# Shaping a helical minibinder for a MoaD/ThiS family protein

Target, a MoaD/ThiS family protein from Thermanaeromonas (possibly one domain of it): MSTLKVDVRLYATLSKYSPAGGESRSFTMEVERGTTLAQLYEILRIPPGEIKQAFINGRRVEEDYVLQDKDEIGVFPPVAGG

Starting binder, 68 residues: SLDARERRIAEKHRKRLLRMLRRIDRRAAREGISERDTERLRRAAFRRVAPAAARELDQAKEEHRRAQ

Folding the sequences together gives this model.
């Protein structure tokens, strides 16, 4: 029904999935209330294998975390590309 | 490659963030810091790491571009 605003920071190689075409590592986006972190990744088109860990508000989270208004989200890629 | 270098830089800062968060949580438990104040400290640590990581990642991209 309603939307939330979240702040997203995509680290390193993940910045290419930024809506601004990779120029900005950090952006605000709106999501529907009830959106999970996994669904956020789908919206941003981030492949599952390119994510090592996310932090929300300074806490480690899993993909089933339900986003909250004004969440600060940081997403990190794996170290080894192969 | 630039991708591998960037991933190593990000991993360095991820580990840094985890260390900072662990110290905050241990201090909060030891000193009885409220959940609200502990979250404030965690958010501050997160906000401190982000620009440091961005600067190093931007520098790596610039060095790579100049070497082309």
């Amino acid at each position: 029904m309603s939307t939330l605003k979240v702040d997203v920071r995509l680290y390193a190689t993940l910045s290419k999935y930024s809506p601004a075409g990779g120029e900005s590592r950090s952006f605000t986006m709106e999501v529907e209330r009830g959106t999970t972190l996994a669904q956020l990744y789908e919206i941003l088109r981030i492949p599952p294998g390119e994510i090592k860990q996310a932090f929300i508000n300074g806490r480690r989270v899993e993909e089933d975390y339900v986003l909250q208004d004004k969440d600060e989200i940081g997403v990190f890629p794996p170290v080894a590309g192969g | 490659s630039l991708d591998a270098r960037e991933r190593r830089i990000a991993e360095k800062h991820r580990k840094r963030l985890l260390r900072m968060l662990r110290r905050i949580d241990r201090r909060a438990a030891r000193e009885g810091i409220s959940e609200r104040d502990t979250e404030r400290l965690r958010r501050a640590a997160f906000r401190r790491v982000a620009p440091a990581a961005a600067r190093e990642l931007d520098q790596a991209k610039e060095e790579h571009r100049r070497a082309q």

The site spans the target's strands and nearby loops. Binder helix 1 lies along target A12, T13, K52, Q53, F55 and F76 to V79. Helix 2 meets target R9, Y11, R25, N57 to R59, E72 and G74.

Every structure and every effect on binding here comes from computation, not experiment. Each round makes one or more swaps in the binder and compares the variant with the working design, the best so far.

## Round 1

Should R7N be avoided?

Result: No, it is predicted to boost binding, and N7 joins the working design. On helix 1, R7 lies against target V79 and hydrogen-bonds to its backbone. N7 instead bonds to the backbone of target T13 and P78 and to the T13 side chain, packing on T13 and P77. A short amide that both donates and accepts hydrogen bonds seems well suited to bridging this gap.

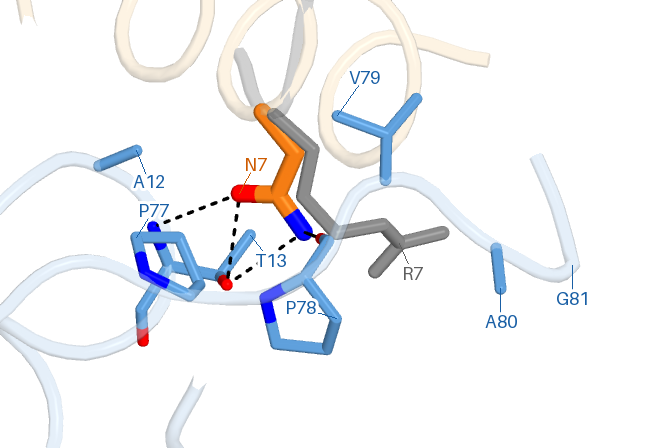
R7N near target T13 and P77 to V79, with the old side chain gray, the new one orange and target residues blue. Only one of the repeated predictions is pictured each time, with dashes for its possible hydrogen bonds; a bond that most other predictions lack is treated as absent in the text.

## Round 2

Is the effect of A10Y with R43F on predicted affinity positive, negative, or null?

Result: Strongly negative, and both are dropped. Binder A10 normally rests on target P77, while R43 hydrogen-bonds to target N57 and forms a salt bridge with E72. The variant cannot be placed reliably on the target. Crowding at position 10 or lost polar contacts at 43 could be responsible.

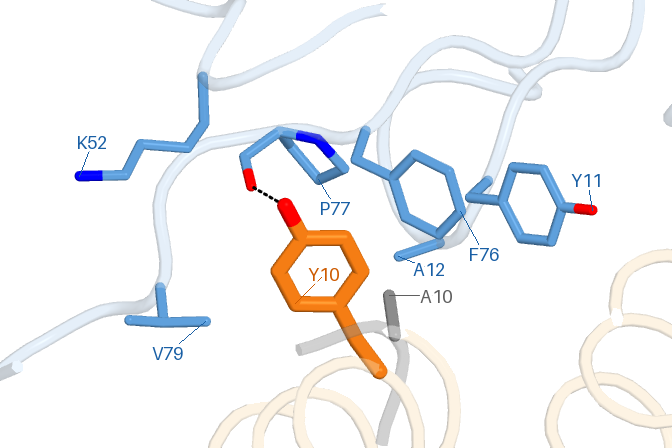
A10Y near target Y11, A12, F76 and P77.

## Round 3

What would you expect L17I with L21Y to do to the strength of binding, if anything?

Result: Probably weaken it, so the leucines stay. Both helix 1 positions still cover target F55, and I17 also reaches F76. On helix 2, F46 trades target E72 and G74 for Y11 and F76. That shift may be costly, but this round cannot assign it to either swap.

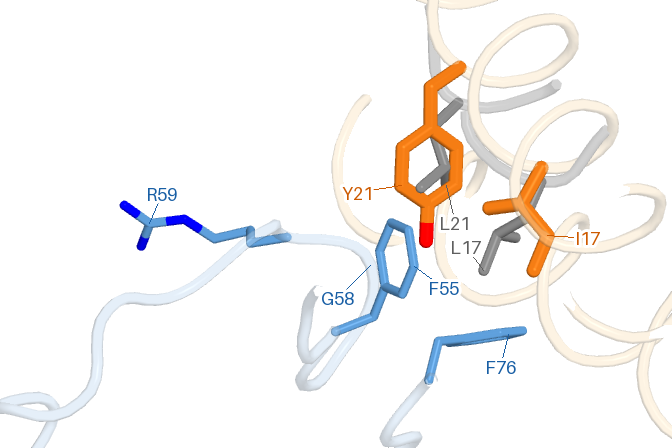
L17I and L21Y near target F55, G58, R59 and F76.

## Round 4

Should A10F with R42W be avoided?

Result: Yes, predicted binding drops sharply, and neither is kept. Binder A10 sits against target P77 and R42 against target G58 and R59, but the variant has no dependable bound structure. As in round 2, a ring at position 10 is suspect, though again it comes with a second swap.

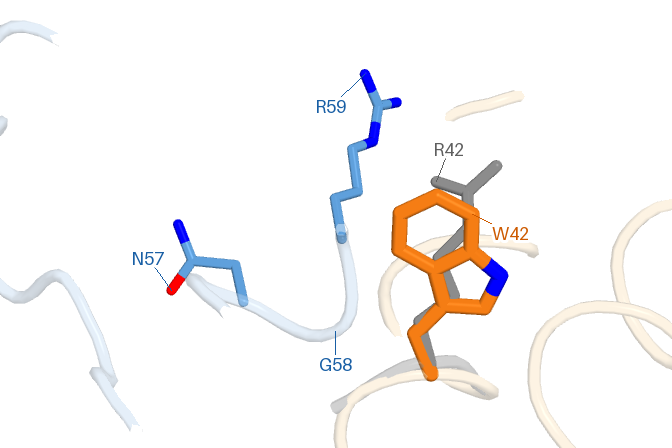
R42W near target N57, G58 and R59, with the variant overlaid on the working design's pose.

## Round 5

Is the effect of N7K on predicted affinity positive, negative, or null?

Result: Very negative, so N7 remains. Lysine still touches target T13 and P77 and extends to A80, but all of the asparagine's hydrogen bonds vanish. Merely filling this space appears insufficient.

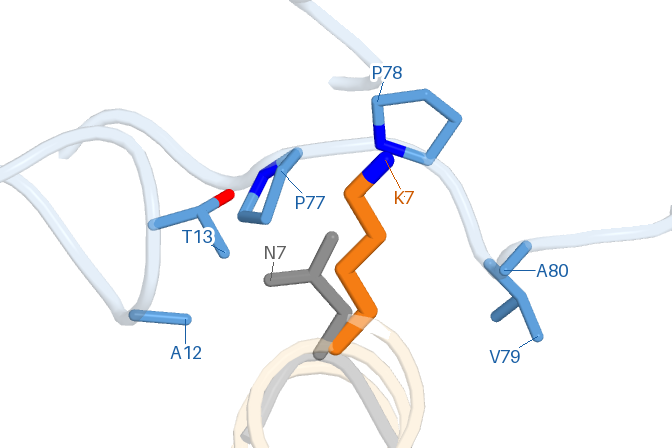
N7K near target T13, P77, P78 and A80.

## Round 6

What would you expect V49L to do to binding, if anything?

Result: Probably nothing, and the working design keeps valine. V49, on helix 2, has no lasting contact with the target, and leucine only grazes target Y11 and F76. The position seems too peripheral for one extra carbon to matter.

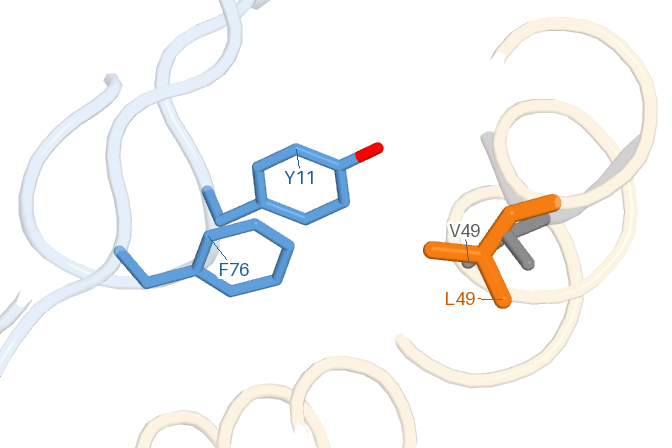
V49L near target Y11 and F76.

## Round 7

Should R47V be avoided?

Result: Yes, modelled binding drops, and R47 stays. This helix 2 arginine forms a salt bridge with target E72. Valine, short and uncharged, only brushes that glutamate, so the lost charge pair is the likely cost.

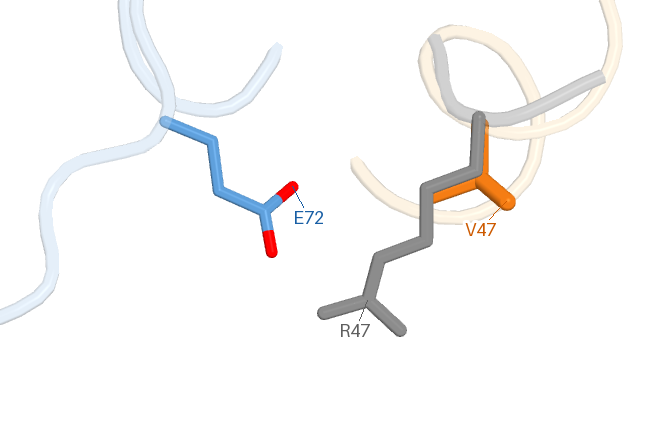
R47V near target E72.

## Round 8

Is the effect of L21Y alone on predicted affinity positive, negative, or null?

Result: Essentially null, and it is not adopted. Tyrosine covers target F55 and G58 just as leucine does. The loss in round 3 therefore points to L17I, alone or in combination with Y21. Isoleucine branches close to the backbone, which may fit poorly there.

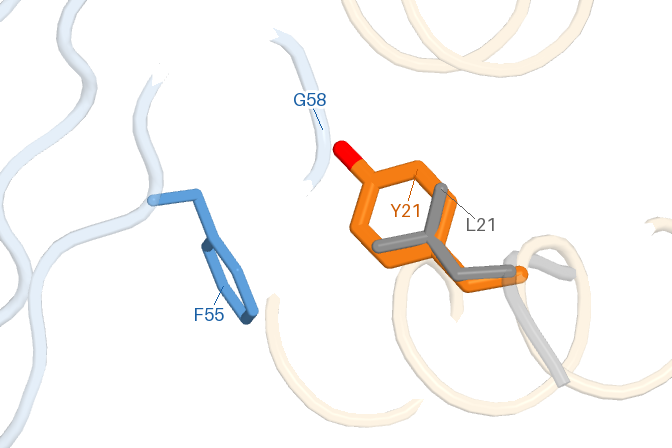
L21Y near target F55 and G58.

## Round 9

What would you expect R42Y to do to the strength of binding?

Result: Probably weaken it a great deal, so R42 is retained. Tyrosine still lies against target G58 and R59, and it removes a positive charge from beside R59, which might have been expected to help. The contacts do not explain the loss.

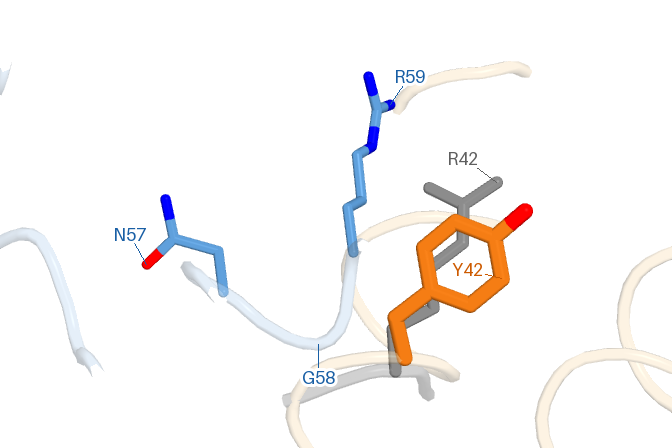
R42Y near target N57, G58 and R59.

## Round 10

Should R14S with L21M be avoided?

Result: Yes, computed binding falls steeply, and both are discarded. Binder R14 stretches over target K52, F55 and F76 and hydrogen-bonds to Q53. Serine keeps the Q53 bond and the F76 contact but leaves K52 and F55. M21 also loses target F55, touching only G58. Uncovering that aromatic ring is a plausible cause, to which either swap may contribute.

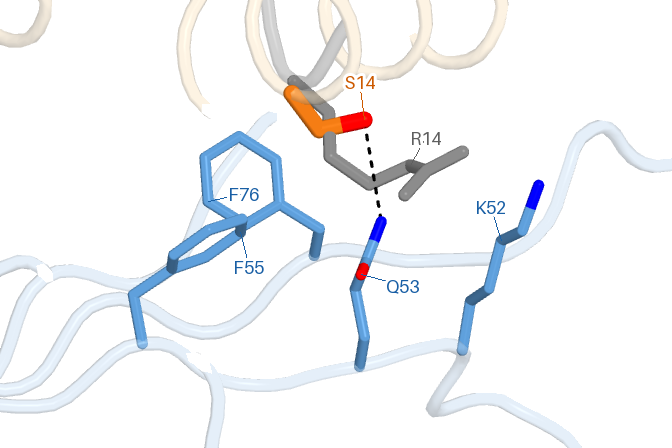
R14S near target K52, Q53, F55 and F76.

## Round 11

Is the effect of A50F on predicted affinity positive, negative, or null?

Result: Positive, and F50 enters the working design. Alanine at this helix 2 position reaches only target R9. Phenylalanine packs against target R9, Y11, R25 and S26, and a backbone hydrogen bond to Y11 appears. The ring probably fills vacant space, where tyrosine and arginine side chains offer good surfaces for an aromatic group.

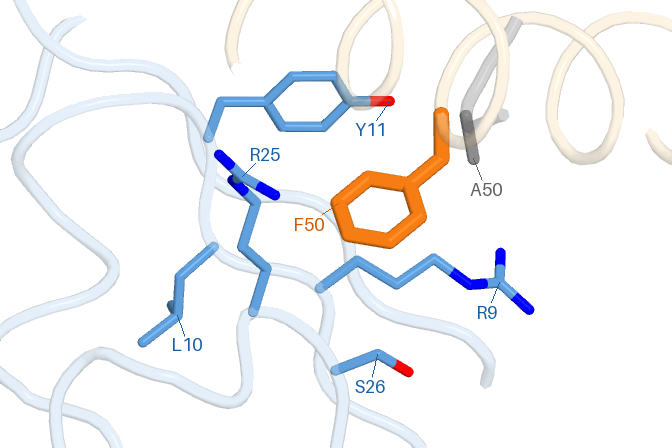
A50F near target R9, Y11, R25 and S26.

## Round 12

What would you expect V49I with F50N to do to binding?

Result: Probably weaken it, so neither is carried forward. I49 skims target Y11 just as valine does. N50 touches target R9 and hydrogen-bonds to Y11 but gives up the packing on Y11, R25 and S26, while binder F46 loses target F55, N57 and G58. Removing the ring is the likelier cause, though it is not isolated here.

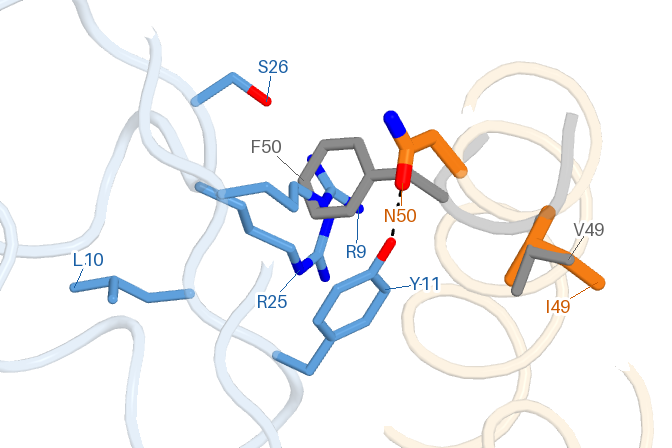
V49I and F50N near target R9, Y11, R25 and S26.

## Round 13

Should L18I with R42Q be avoided?

Result: Yes, predicted binding drops, and the working design is unchanged. On helix 1, I18 keeps target F55 but loses R60. Binder R42 now hydrogen-bonds to the backbone of target G58, whereas Q42 makes only glancing contact with that loop. Either loss could matter.

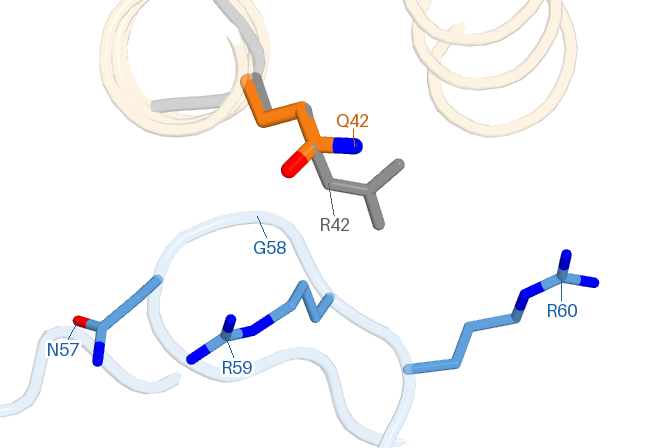
R42Q near target N57 to R60.

## Round 14

Is the effect of R8K with R14K on predicted affinity positive, negative, or null?

Result: Strongly negative, and both arginines stay. Position 8 hardly meets the target in either form. K14 keeps target Q53, F55 and F76 but no longer lies on K52, and binder N7 loses its bonds to the backbone of target T13 and P78. Although charge is conserved, helix 1 seems to sit differently. R14K is the more natural suspect, without being tested alone.

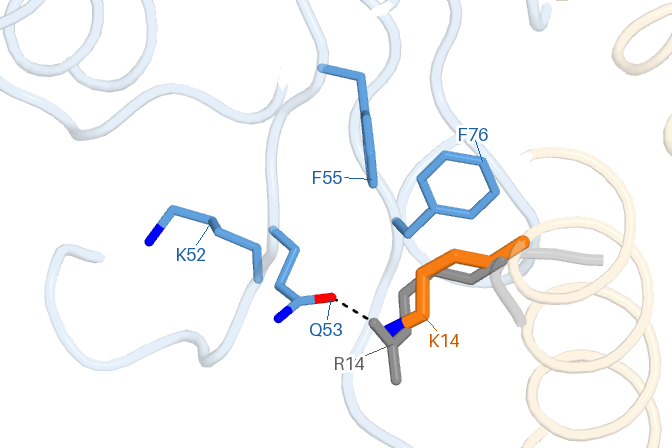
R14K near target K52, Q53, F55 and F76.

## Round 15

What would you expect N7Y to do to the strength of binding?

Result: Probably weaken it greatly, so N7 is kept. Tyrosine rests on target T13 and P77 without any of the amide's hydrogen bonds. Binder D3 also leaves target T13, and F50 loses its bond to target Y11. Arginine, lysine and tyrosine all trail asparagine, suggesting that its compact hydrogen bonding is what counts.

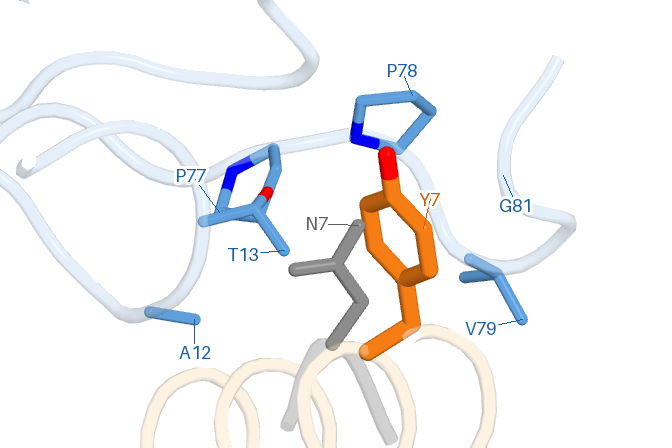
N7Y near target T13, P77, P78 and V79.

## Round 16

Should E39I be avoided?

Result: Yes, binding is predicted to fall, and E39 stays. This helix 2 glutamate forms a salt bridge with target R59, while isoleucine makes no persistent contact. The acid may be especially useful because binder R42 brings another positive charge close by.

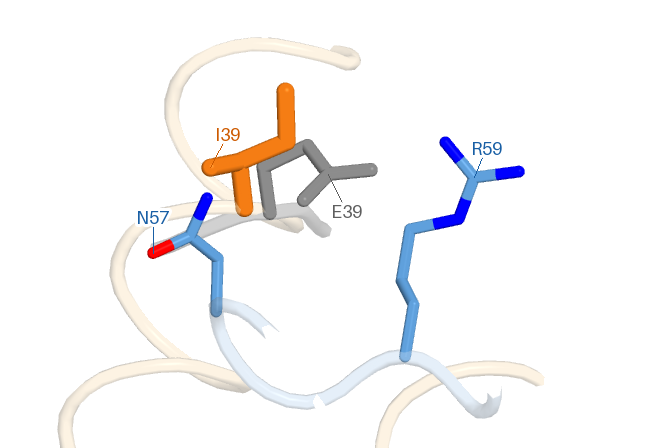
E39I near target N57 and R59.

## Round 17

Is the effect of L18I alone on predicted affinity positive, negative, or null?

Result: About null, and leucine remains. I18 again holds target F55 and releases R60, so the R60 contact looks dispensable. This implicates R42Q in round 13, alone or together with I18.

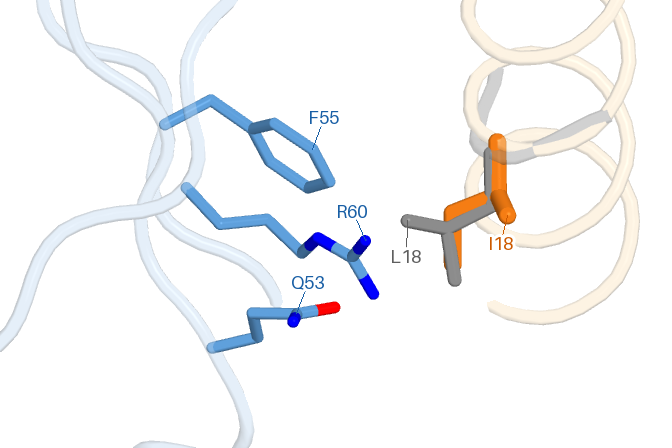
L18I near target Q53, F55 and R60.

## Round 18

What would you expect F46Q with P51A to do to binding?

Result: Probably strengthen it, and both join the working design. Binder F46 spreads over target F55, N57, G58 and E72 to G74. Q46 replaces that packing with hydrogen bonds to the backbone of target G58 and E72. Binder R43 also gains a bond to the target K70 backbone and packs on E72.

Position 51 has no stable target contact either way, but replacing proline may make helix 2 more regular. Better hydrogen bonding, a better helix or both could explain the gain.

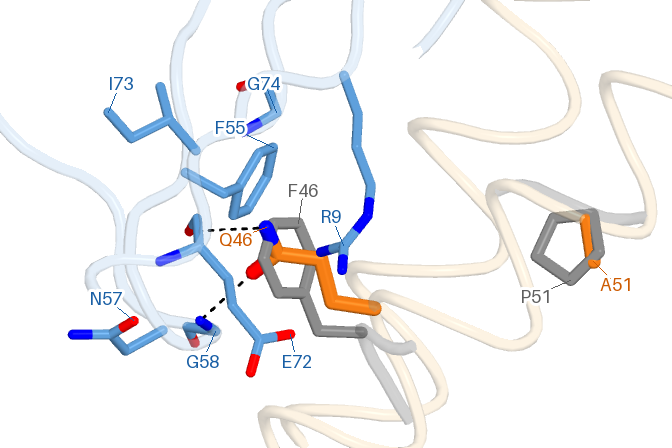
F46Q and P51A near target F55, N57, G58 and E72 to G74.

## What this target wants

The best design carries R7N, F46Q, A50F and P51A. It is predicted to bind far better than the start, with a confidently modelled interface.

Final sequence: SLDARENRIAEKHRKRLLRMLRRIDRRAAREGISERDTERLRRAAQRRVFAAAARELDQAKEEHRRAQ

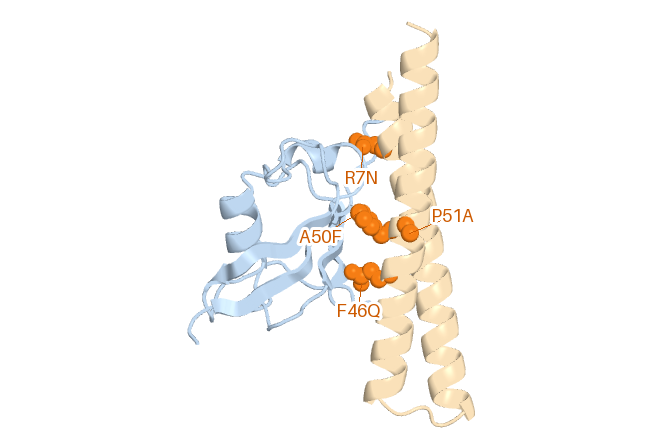
The final complex, with the target pale blue, the binder pale orange and the side chains that differ from the start as orange spheres.

On helix 1, the predictions favor asparagine at 7 to link target T13 and P78, and arginine at 14 to span target K52, Q53, F55 and F76. Binder L17, L18 and L21 cover target F55, with isoleucine tolerated at 18 or tyrosine at 21. Alanine remains the safest choice at 10, against target P77.

On helix 2, they favor phenylalanine at 50 among target R9, Y11, R25 and S26, and glutamine at 46 for the backbone of target G58 and E72, together with alanine at 51. They also favor keeping R42 at target G58, R43 and R47 at target E72, and acidic residues toward target R59. E39 fills that role in round 16, and E35 makes the salt bridge in the final model.

The predictions argue against long or bulky side chains at 7, tyrosine at 42, and hydrophobic replacements for the charges at 39 and 47. Rings at 10, isoleucine at 17, glutamine at 42 and substitutes for R14 also look risky, although each appears only in paired swaps.